# Design review: a minibinder for a bacterial RNA-binding S4 domain-containing protein

Target sequence: MPCSERQRLDTLVHQRGLAPSRAQAQALILAGAITVDGRRITQAGTQVPATAALACLQPANRYVSRGGDKLAAALTAFKPTICDRICFDVGASTGGFTDCLLQAGAKRVYAVDVGYGQLDWRLRNDDRVVVYERTNARYLQPQDLPERAHVLTIDTSFISLRLLLPALVNLLEPHAEVITLIKPQFEVGKGQVGKGGVVRDPQLHHQALLDVLTAAQACGLGVRGGIVSPLLGPKGNREFLAYYGLGAAKLPPDALHRLCRELTFPAA

Starting binder: MSEEKRELVEKLRNHIENFFEPKYEFILKEDDDFGYIVAVLQDFLIDYFGLEEVVDKFDDEDWEEIVKEFLEEFKKRR

Folding the sequences together gives this model.
């Protein structure tokens, strides 16, 4: 047995269960949270003995990505029915939302993403997960999938939810529940994202929310609630989670404005 | 440019070279909304590499420098 066998630190950190994914192992290492035989090593590709003593100076993450914590907050706030349900996770990426849905008891999760190879290996090998990589969800038709969703979650980059939501409603069961992560930097108008990638103006947050929620209702998704995400996005971007029911009663315009104001200008 | 900034530029370059996605190429070549492009690349670094804490360390001017360097290299090759 070669006890001096060496491998990349990020791989070993993940294999030892100190991080829920190799990507998070890399992040922990870069942050200085990982020690190797008592010494902090900050380069993820460092070759270390497979027998090295590893420790993490931070608490273990519950999900493969922090996206899972965002969805968990939405599940707590909105209390949708996840147990035994068919779920679509649009924008799965490494699988934070997928992981959260599985831990909430989902029967099956369709992990849909335009990218390739990003879904964490543990989730990829879970019998409850069906992987649709290199798949632009905008163009999915009901015949492309073996079943319709009881629950739809969306966490996507660069494409507006105003374009996605109308395209996805055909994939849903009657009375399906929908949760979207709303990222204002991908909803505001041209030139309204700062050069650091951040939308800081709460009036722009309000308009982005209103635009998304209005578009959702126009395609039959009645708005049932919203929360400010408990975690900020990149560079402190404020994010929001909204909850909808297919065929649920629409909020009138004044109630939509009131909801958006409460989310973007909360009382102290 | 600091070693950490160079590392981010290299990760962006390596991803585009190894996992070429036509949609990213269109956004990076054709869209002239710089702030939006910065946001897209930040989201990619977090989603693919889990680098949220590293991404958050840099201010707006740092991000302008990182993304301009990357885009200059990317557009020159394409």

All structures and binding effects described here come from computational prediction rather than laboratory measurement.

## 1. Glu3→Lys/Ala39→Gly

Following these swaps, the target is predicted to be bound more weakly than by the baseline, here the starting design. Binder position 3, in helix 1, makes no lasting contact either way. Ala39, in helix 2, nestles against the target's Gln185, Phe186 and Gly197, whereas glycine only grazes the last two. The pose shifts, and binder Asp60 loses its salt bridge to target Arg200. The missing methyl group is the likelier cause.

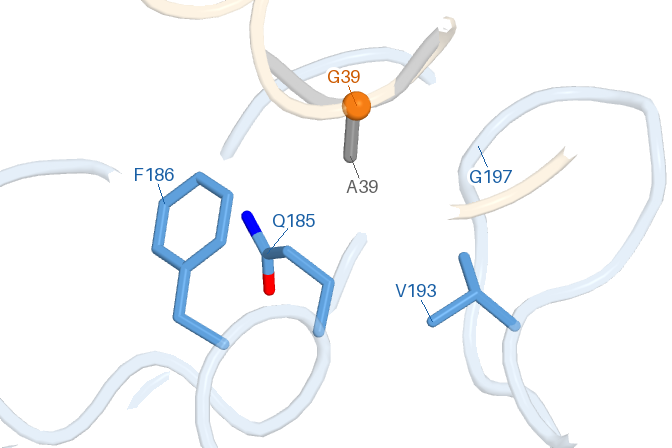
Ala39→Gly near target Gln185, Phe186 and Gly197, with the old side chain gray, the new orange and target residues blue. These views use one predicted model apiece and draw its polar contacts as dashes; the text goes by what most predictions agree on, which may be fewer bonds.

## 2. Ala39→Tyr/Gln42→His/Phe49→Trp/Glu52→Gln

This set sharply weakens predicted affinity. The variant cannot be placed reliably, so its contacts are unknown. In the baseline, helix 2's Gln42 hydrogen-bonds to the target's Gly196 backbone, while binder Phe49 and Glu52 only brush the surface. Tyrosine may overfill Ala39's snug site, but no swap is tested alone.

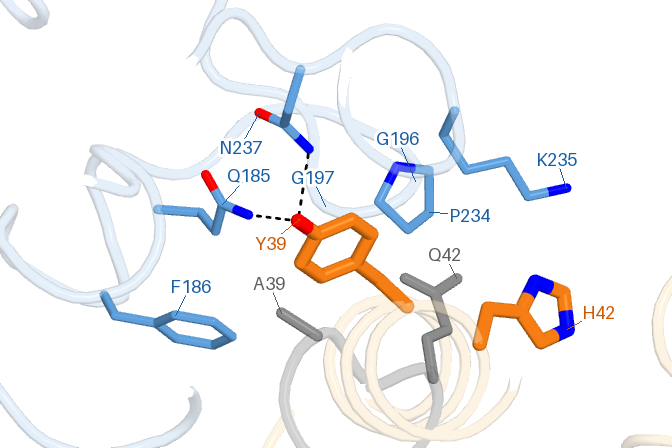
Ala39→Tyr and Gln42→His beside target Gln185, Phe186, Gly196 and Gly197.

## 3. Gly35→Tyr/Val38→Thr/Asp43→Gln

Carrying these helix 2 swaps, the binder is predicted to improve on the baseline. Tyr35 lies along the target's Val193, Gly194 and Lys195, which glycine hardly reached. Thr38 keeps valine's contact with target Gly196 and Gly197. Gln43 gives up aspartate's salt bridge to target Lys183 but adds Phe158 to its contacts with Ser157 and Phe186.

The pose shifts, and the binder's Lys23 and Tyr24 gain backbone hydrogen bonds to target Asn136. Broader surface coverage plausibly outweighs the lost charge pair. All three swaps enter the baseline.

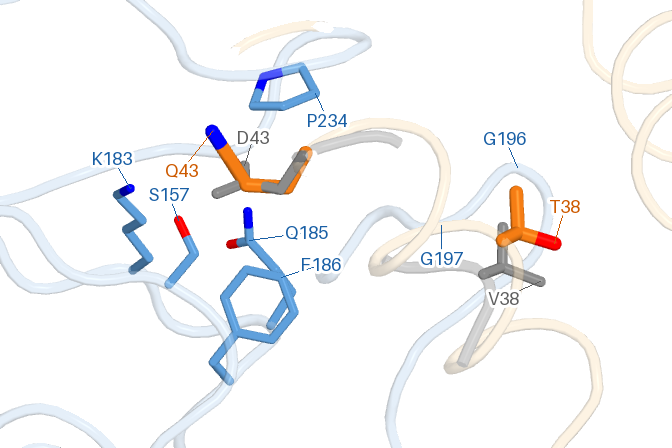
Asp43→Gln and Val38→Thr among target Ser157, Lys183, Phe186, Gly196 and Gly197.

## 4. Phe44→Ile/Asp47→Glu/Leu51→Trp

Were the binder to take on these swaps, the expected result would be a large loss of binding. In helix 2, Asp47 hydrogen-bonds to target Ser157 and, through a backbone bond, Ser93. Glutamate keeps Ser157 and forms a salt bridge with target Lys183, but loses Ser93 and nears the negatively charged Asp155, so repulsion may contribute. Binder Ile44 loses phenylalanine's light touch on target Phe158, and loop position 51 makes no stable contact either way.

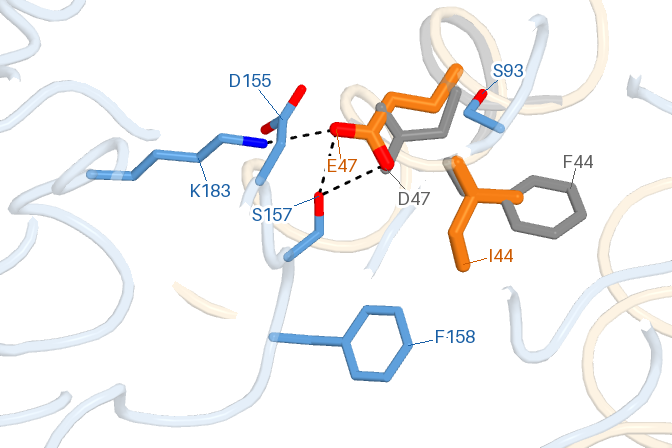
Asp47→Glu and Phe44→Ile near target Ser93, Asp155, Ser157, Phe158 and Lys183.

## 5. Lys11→Ser/Glu53→Arg/Val55→Ala/Asp56→Lys

Following these swaps, predicted binding falls far below the baseline, and no trustworthy pose emerges. Binder Lys11 and Glu53 have no lasting contacts to lose, but in helix 3, Val55 rests against target Lys235 and Asp56 hydrogen-bonds to its backbone. Shrinking the valine and adding positive charge near that lysine could both hurt.

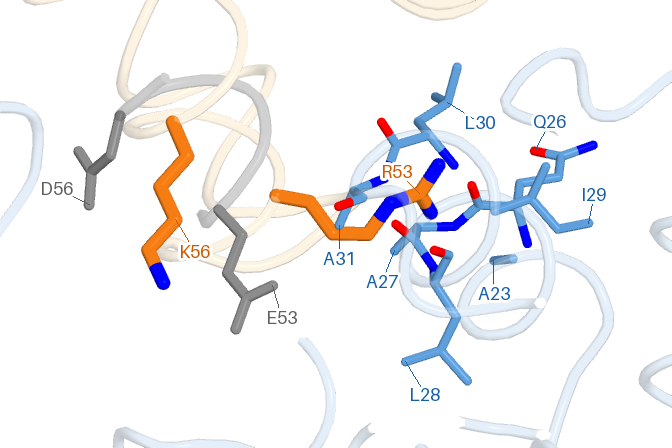
Asp56→Lys and Glu53→Arg laid onto the earlier design's pose, with target Ala23, Gln26, Ala27 and Leu30.

## 6. Asn14→Gln/Asn18→Phe

This helix 1 pair improves predicted affinity. Neither asparagine engages the target steadily, nor does Gln14, but Phe18 reaches the target's Val114 and Phe158. Covering that hydrophobic patch probably explains the gain, despite the loss of the backbone bonds to target Asn136. Both swaps carry forward.

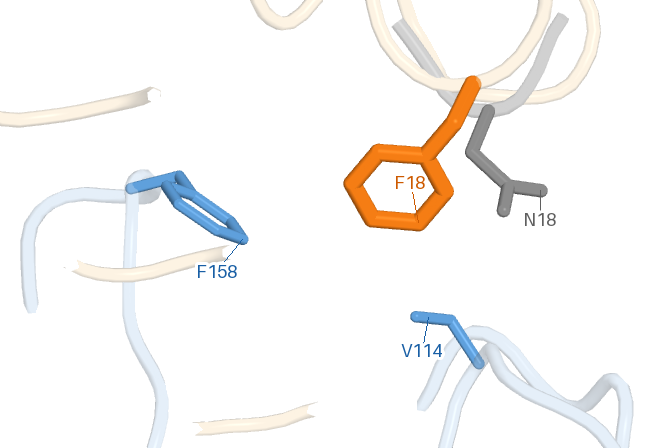
Asn18→Phe with target Val114 and Phe158.

## 7. Glu7→Asp/Lys11→Ile/Phe26→Leu/Glu64→Asp

With these swaps, the binder is modelled as binding better than the baseline. Positions with little or no contact now engage. In helix 1, Asp7 hydrogen-bonds to the target's Ala44 backbone, and Ile11 offers a nonpolar surface to target Gln26 and Ala27. Loop residue Leu26 meets target Phe158, which binder Phe18 leaves. In helix 4, Asp64 forms a salt bridge with target Lys195. The credit cannot be divided, and all four join the baseline.

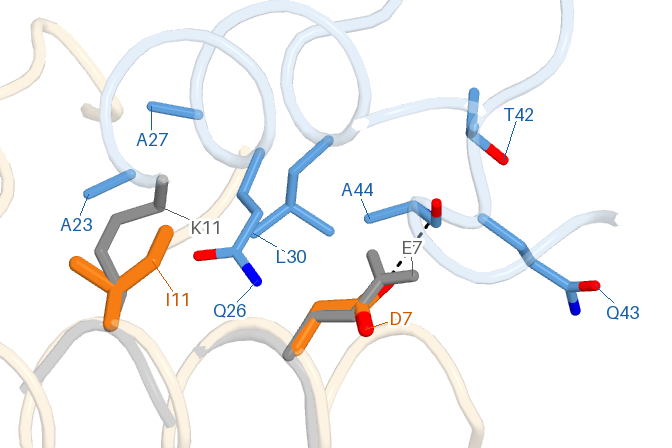
Glu7→Asp and Lys11→Ile near target Gln26, Ala27 and Ala44, with the old binder laid onto the new pose.

## 8. Pro22→Ile/Asp56→Asn

Adopting this pair would bring a predicted loss of binding. Asn56 still hydrogen-bonds to the target's Lys235 backbone, and loop position 22 has no stable contact with either side chain. However, the binder's neighboring Lys23 and Glu25 lose contacts with target Asn136, and Tyr24 leaves target Val114. Proline's rigidity may hold this loop in shape.

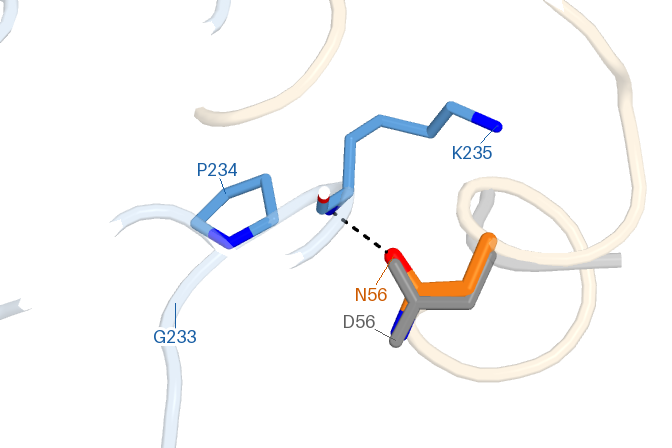
Asp56→Asn beside target Gly233, Pro234 and Lys235.

## 9. Leu8→Ile/Asp59→Ser

Following these swaps, the target is expected to be bound about as well as by the baseline. In helix 1, Ile8 meets target Leu30 as leucine does, a like-for-like hydrophobic exchange. Loop position 59 only skims target Lys235 with either side chain. Neither swap is kept.

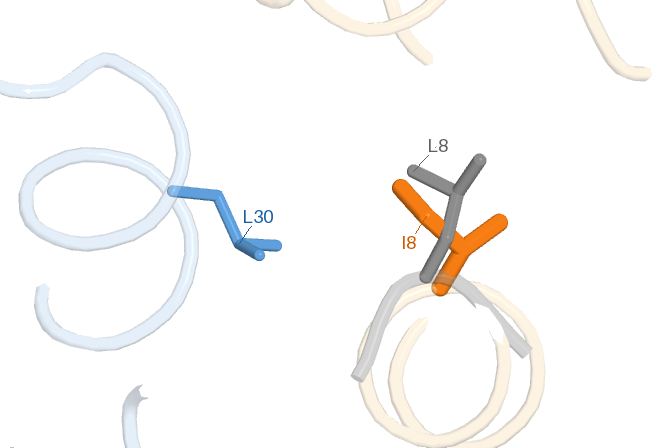
Leu8→Ile against target Leu30.

## 10. Lys5→Gln/Asp56→Asn

This pair leaves predicted affinity about where it is, and the baseline stands. Binder position 5, in helix 1, stays clear of the target, and Asn56 preserves the hydrogen bond to the target's Lys235 backbone. Position 56 thus seems able to do without its charge, which points to Pro22→Ile as the liability in step 8.

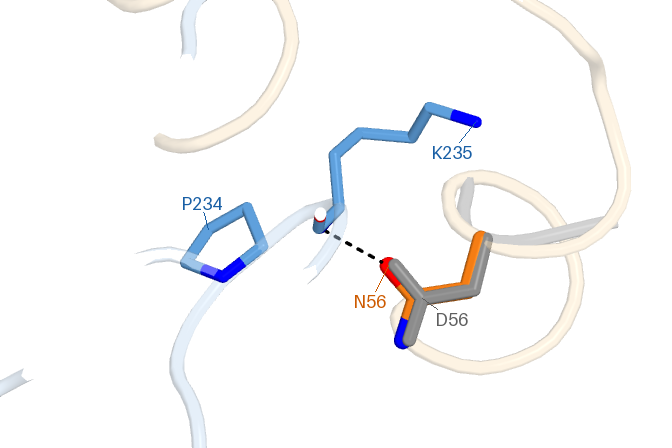
Asp56→Asn next to target Pro234 and Lys235.

## 11. Asp7→Pro/Tyr24→Trp/Ala39→Ser/Phe49→Tyr

Carrying these swaps, the binder is impaired in predicted binding. Pro7 drops the hydrogen bond to target Ala44 and may distort helix 1, whose other contacts also thin out. Trp24 keeps tyrosine's contact with target Val114. Ser39 loses target Phe186, and Tyr49 keeps target Ala23 but loses Gln24 and Ala27. Added hydroxyls may suit these largely nonpolar sites poorly, though no single cause is isolated.

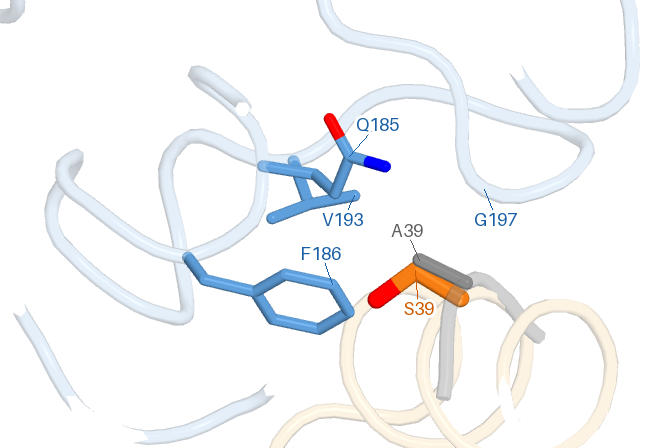
Ala39→Ser near target Gln185, Phe186 and Gly197.

## 12. Gln14→His/Asp56→Val

Were the binder to take these on, computed binding would drop steeply. His14 settles against target Ala23, which glutamine only brushes. Val56 touches target Lys235, but its side chain cannot hydrogen-bond to the backbone there, and binder Val55 loses its contact with that lysine. Since asparagine is tolerated at 56, the missing hydrogen bond is a plausible cause.

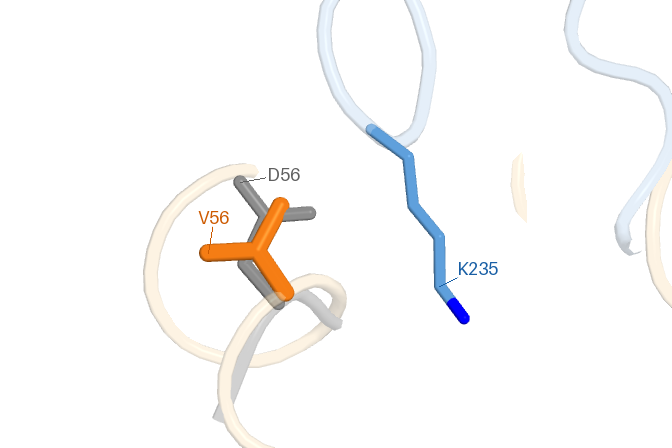
Asp56→Val at target Lys235, with the old binder laid onto the new pose.

## 13. Tyr36→Ile/Asp64→Lys

Following these swaps, the target is predicted to be bound far more weakly than by the baseline. In helix 2, Tyr36 spans the target's Phe186, Lys190 and Val193; the shorter isoleucine misses Phe186. Binder Lys64 forfeits the salt bridge to target Lys195 and may repel it. Either change could account for the drop.

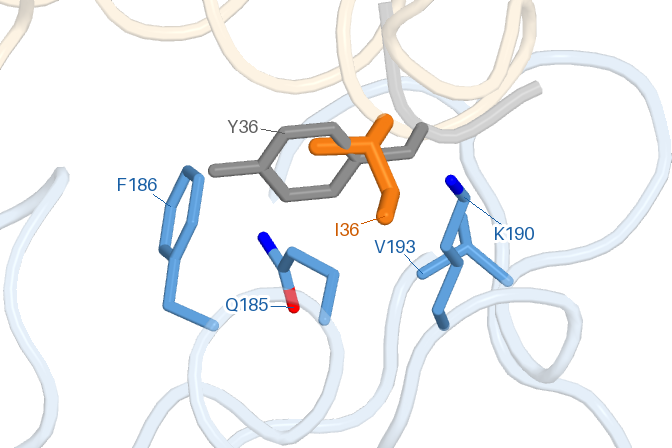
Tyr36→Ile among target Phe186, Lys190 and Val193.

## 14. Glu10→Gln/Leu26→Val

These swaps leave expected affinity essentially as is and are not kept. Binder Gln10 loses only a faint touch on target Gln26. Binder Val26 still reaches target Phe158, and binder Phe18 returns to that ring, perhaps compensating for the smaller side chain.

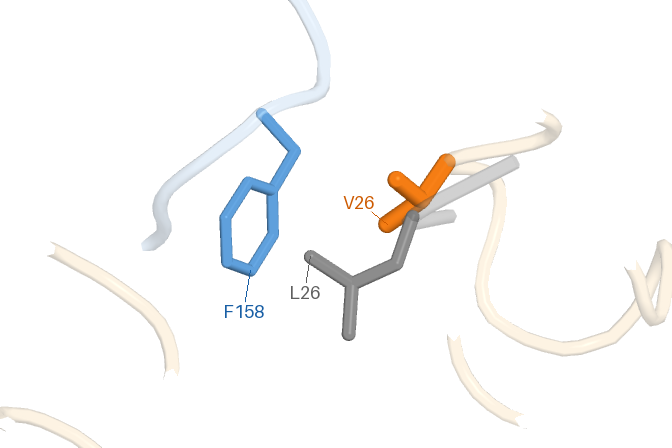
Leu26→Val beside target Phe158.

## 15. Glu10→Asp/Tyr35→His/Tyr36→Asn/Phe58→Met

With this set, the binder is severely impaired in predicted binding, and its placement is too uncertain to read contacts. Binder Glu10 is peripheral, and the loop's Phe58 makes a backbone hydrogen bond to target Lys235. The likelier problem is replacing both tyrosines, which cover target Phe186, Lys190 and Val193 through Lys195, with smaller polar residues.

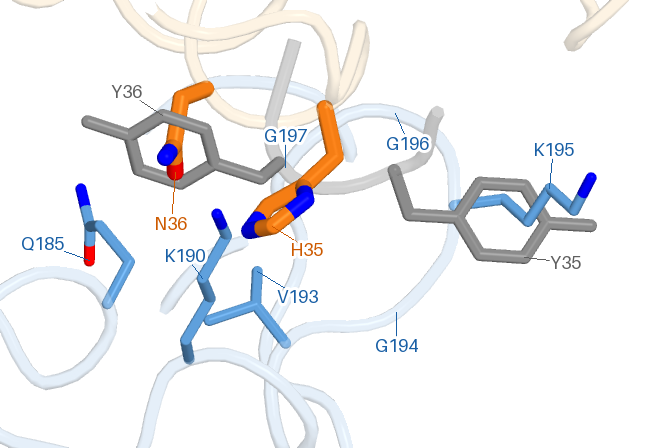
Tyr35→His and Tyr36→Asn near target Lys190, Val193, Gly194 and Lys195.

## The final design and what the target wants

The best design is the step 7 baseline, combining the swaps of steps 3, 6 and 7. It is predicted to bind far better than the start, with a confidently modelled interface.

Final binder: MSEEKRDLVEILRQHIEFFFEPKYELILKEDDDFYYITAVLQQFLIDYFGLEEVVDKFDDEDWDEIVKEFLEEFKKRR

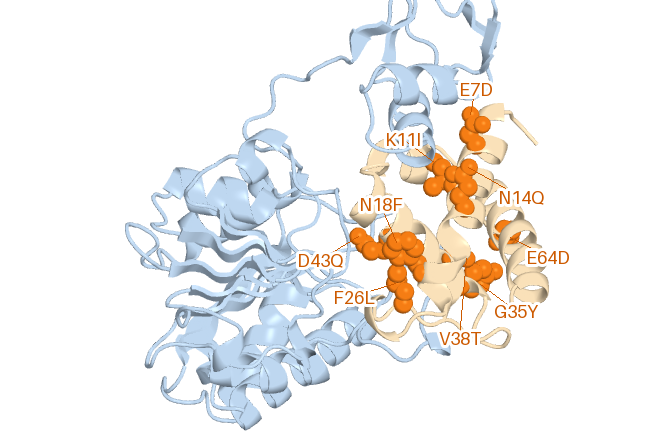
The final complex, with the target pale blue, the binder pale orange and side chains that differ from the start as orange spheres.

The predictions favor an interface centered on binder helix 2, although grouped swaps make each positional preference an inference. They favor tyrosines at 35 and 36 over the target's Phe186 and Lys190–Lys195 region, and alanine at 39, where glycine, serine and tyrosine all appear in weaker designs. Gln43 and Asp47 suit the site around target Ser157, and Phe49 suits target Ala23, Gln24 and Ala27.

Around that core, the predictions favor hydrophobic side chains at binder positions 8, 11 and 26, facing target Leu30, Ala27 and Phe158 respectively, with Phe18 near the last. They also favor Asp7 at the target's Ala44 backbone, aspartate or asparagine at 56 for the Lys235 backbone, and an acid at 64 opposite Lys195.

They weigh against positive charge at binder positions 56 and 64, a longer acid at 47 near target Asp155, smaller replacements for Tyr35 and Tyr36, proline at 7, and loss of the loop's Pro22.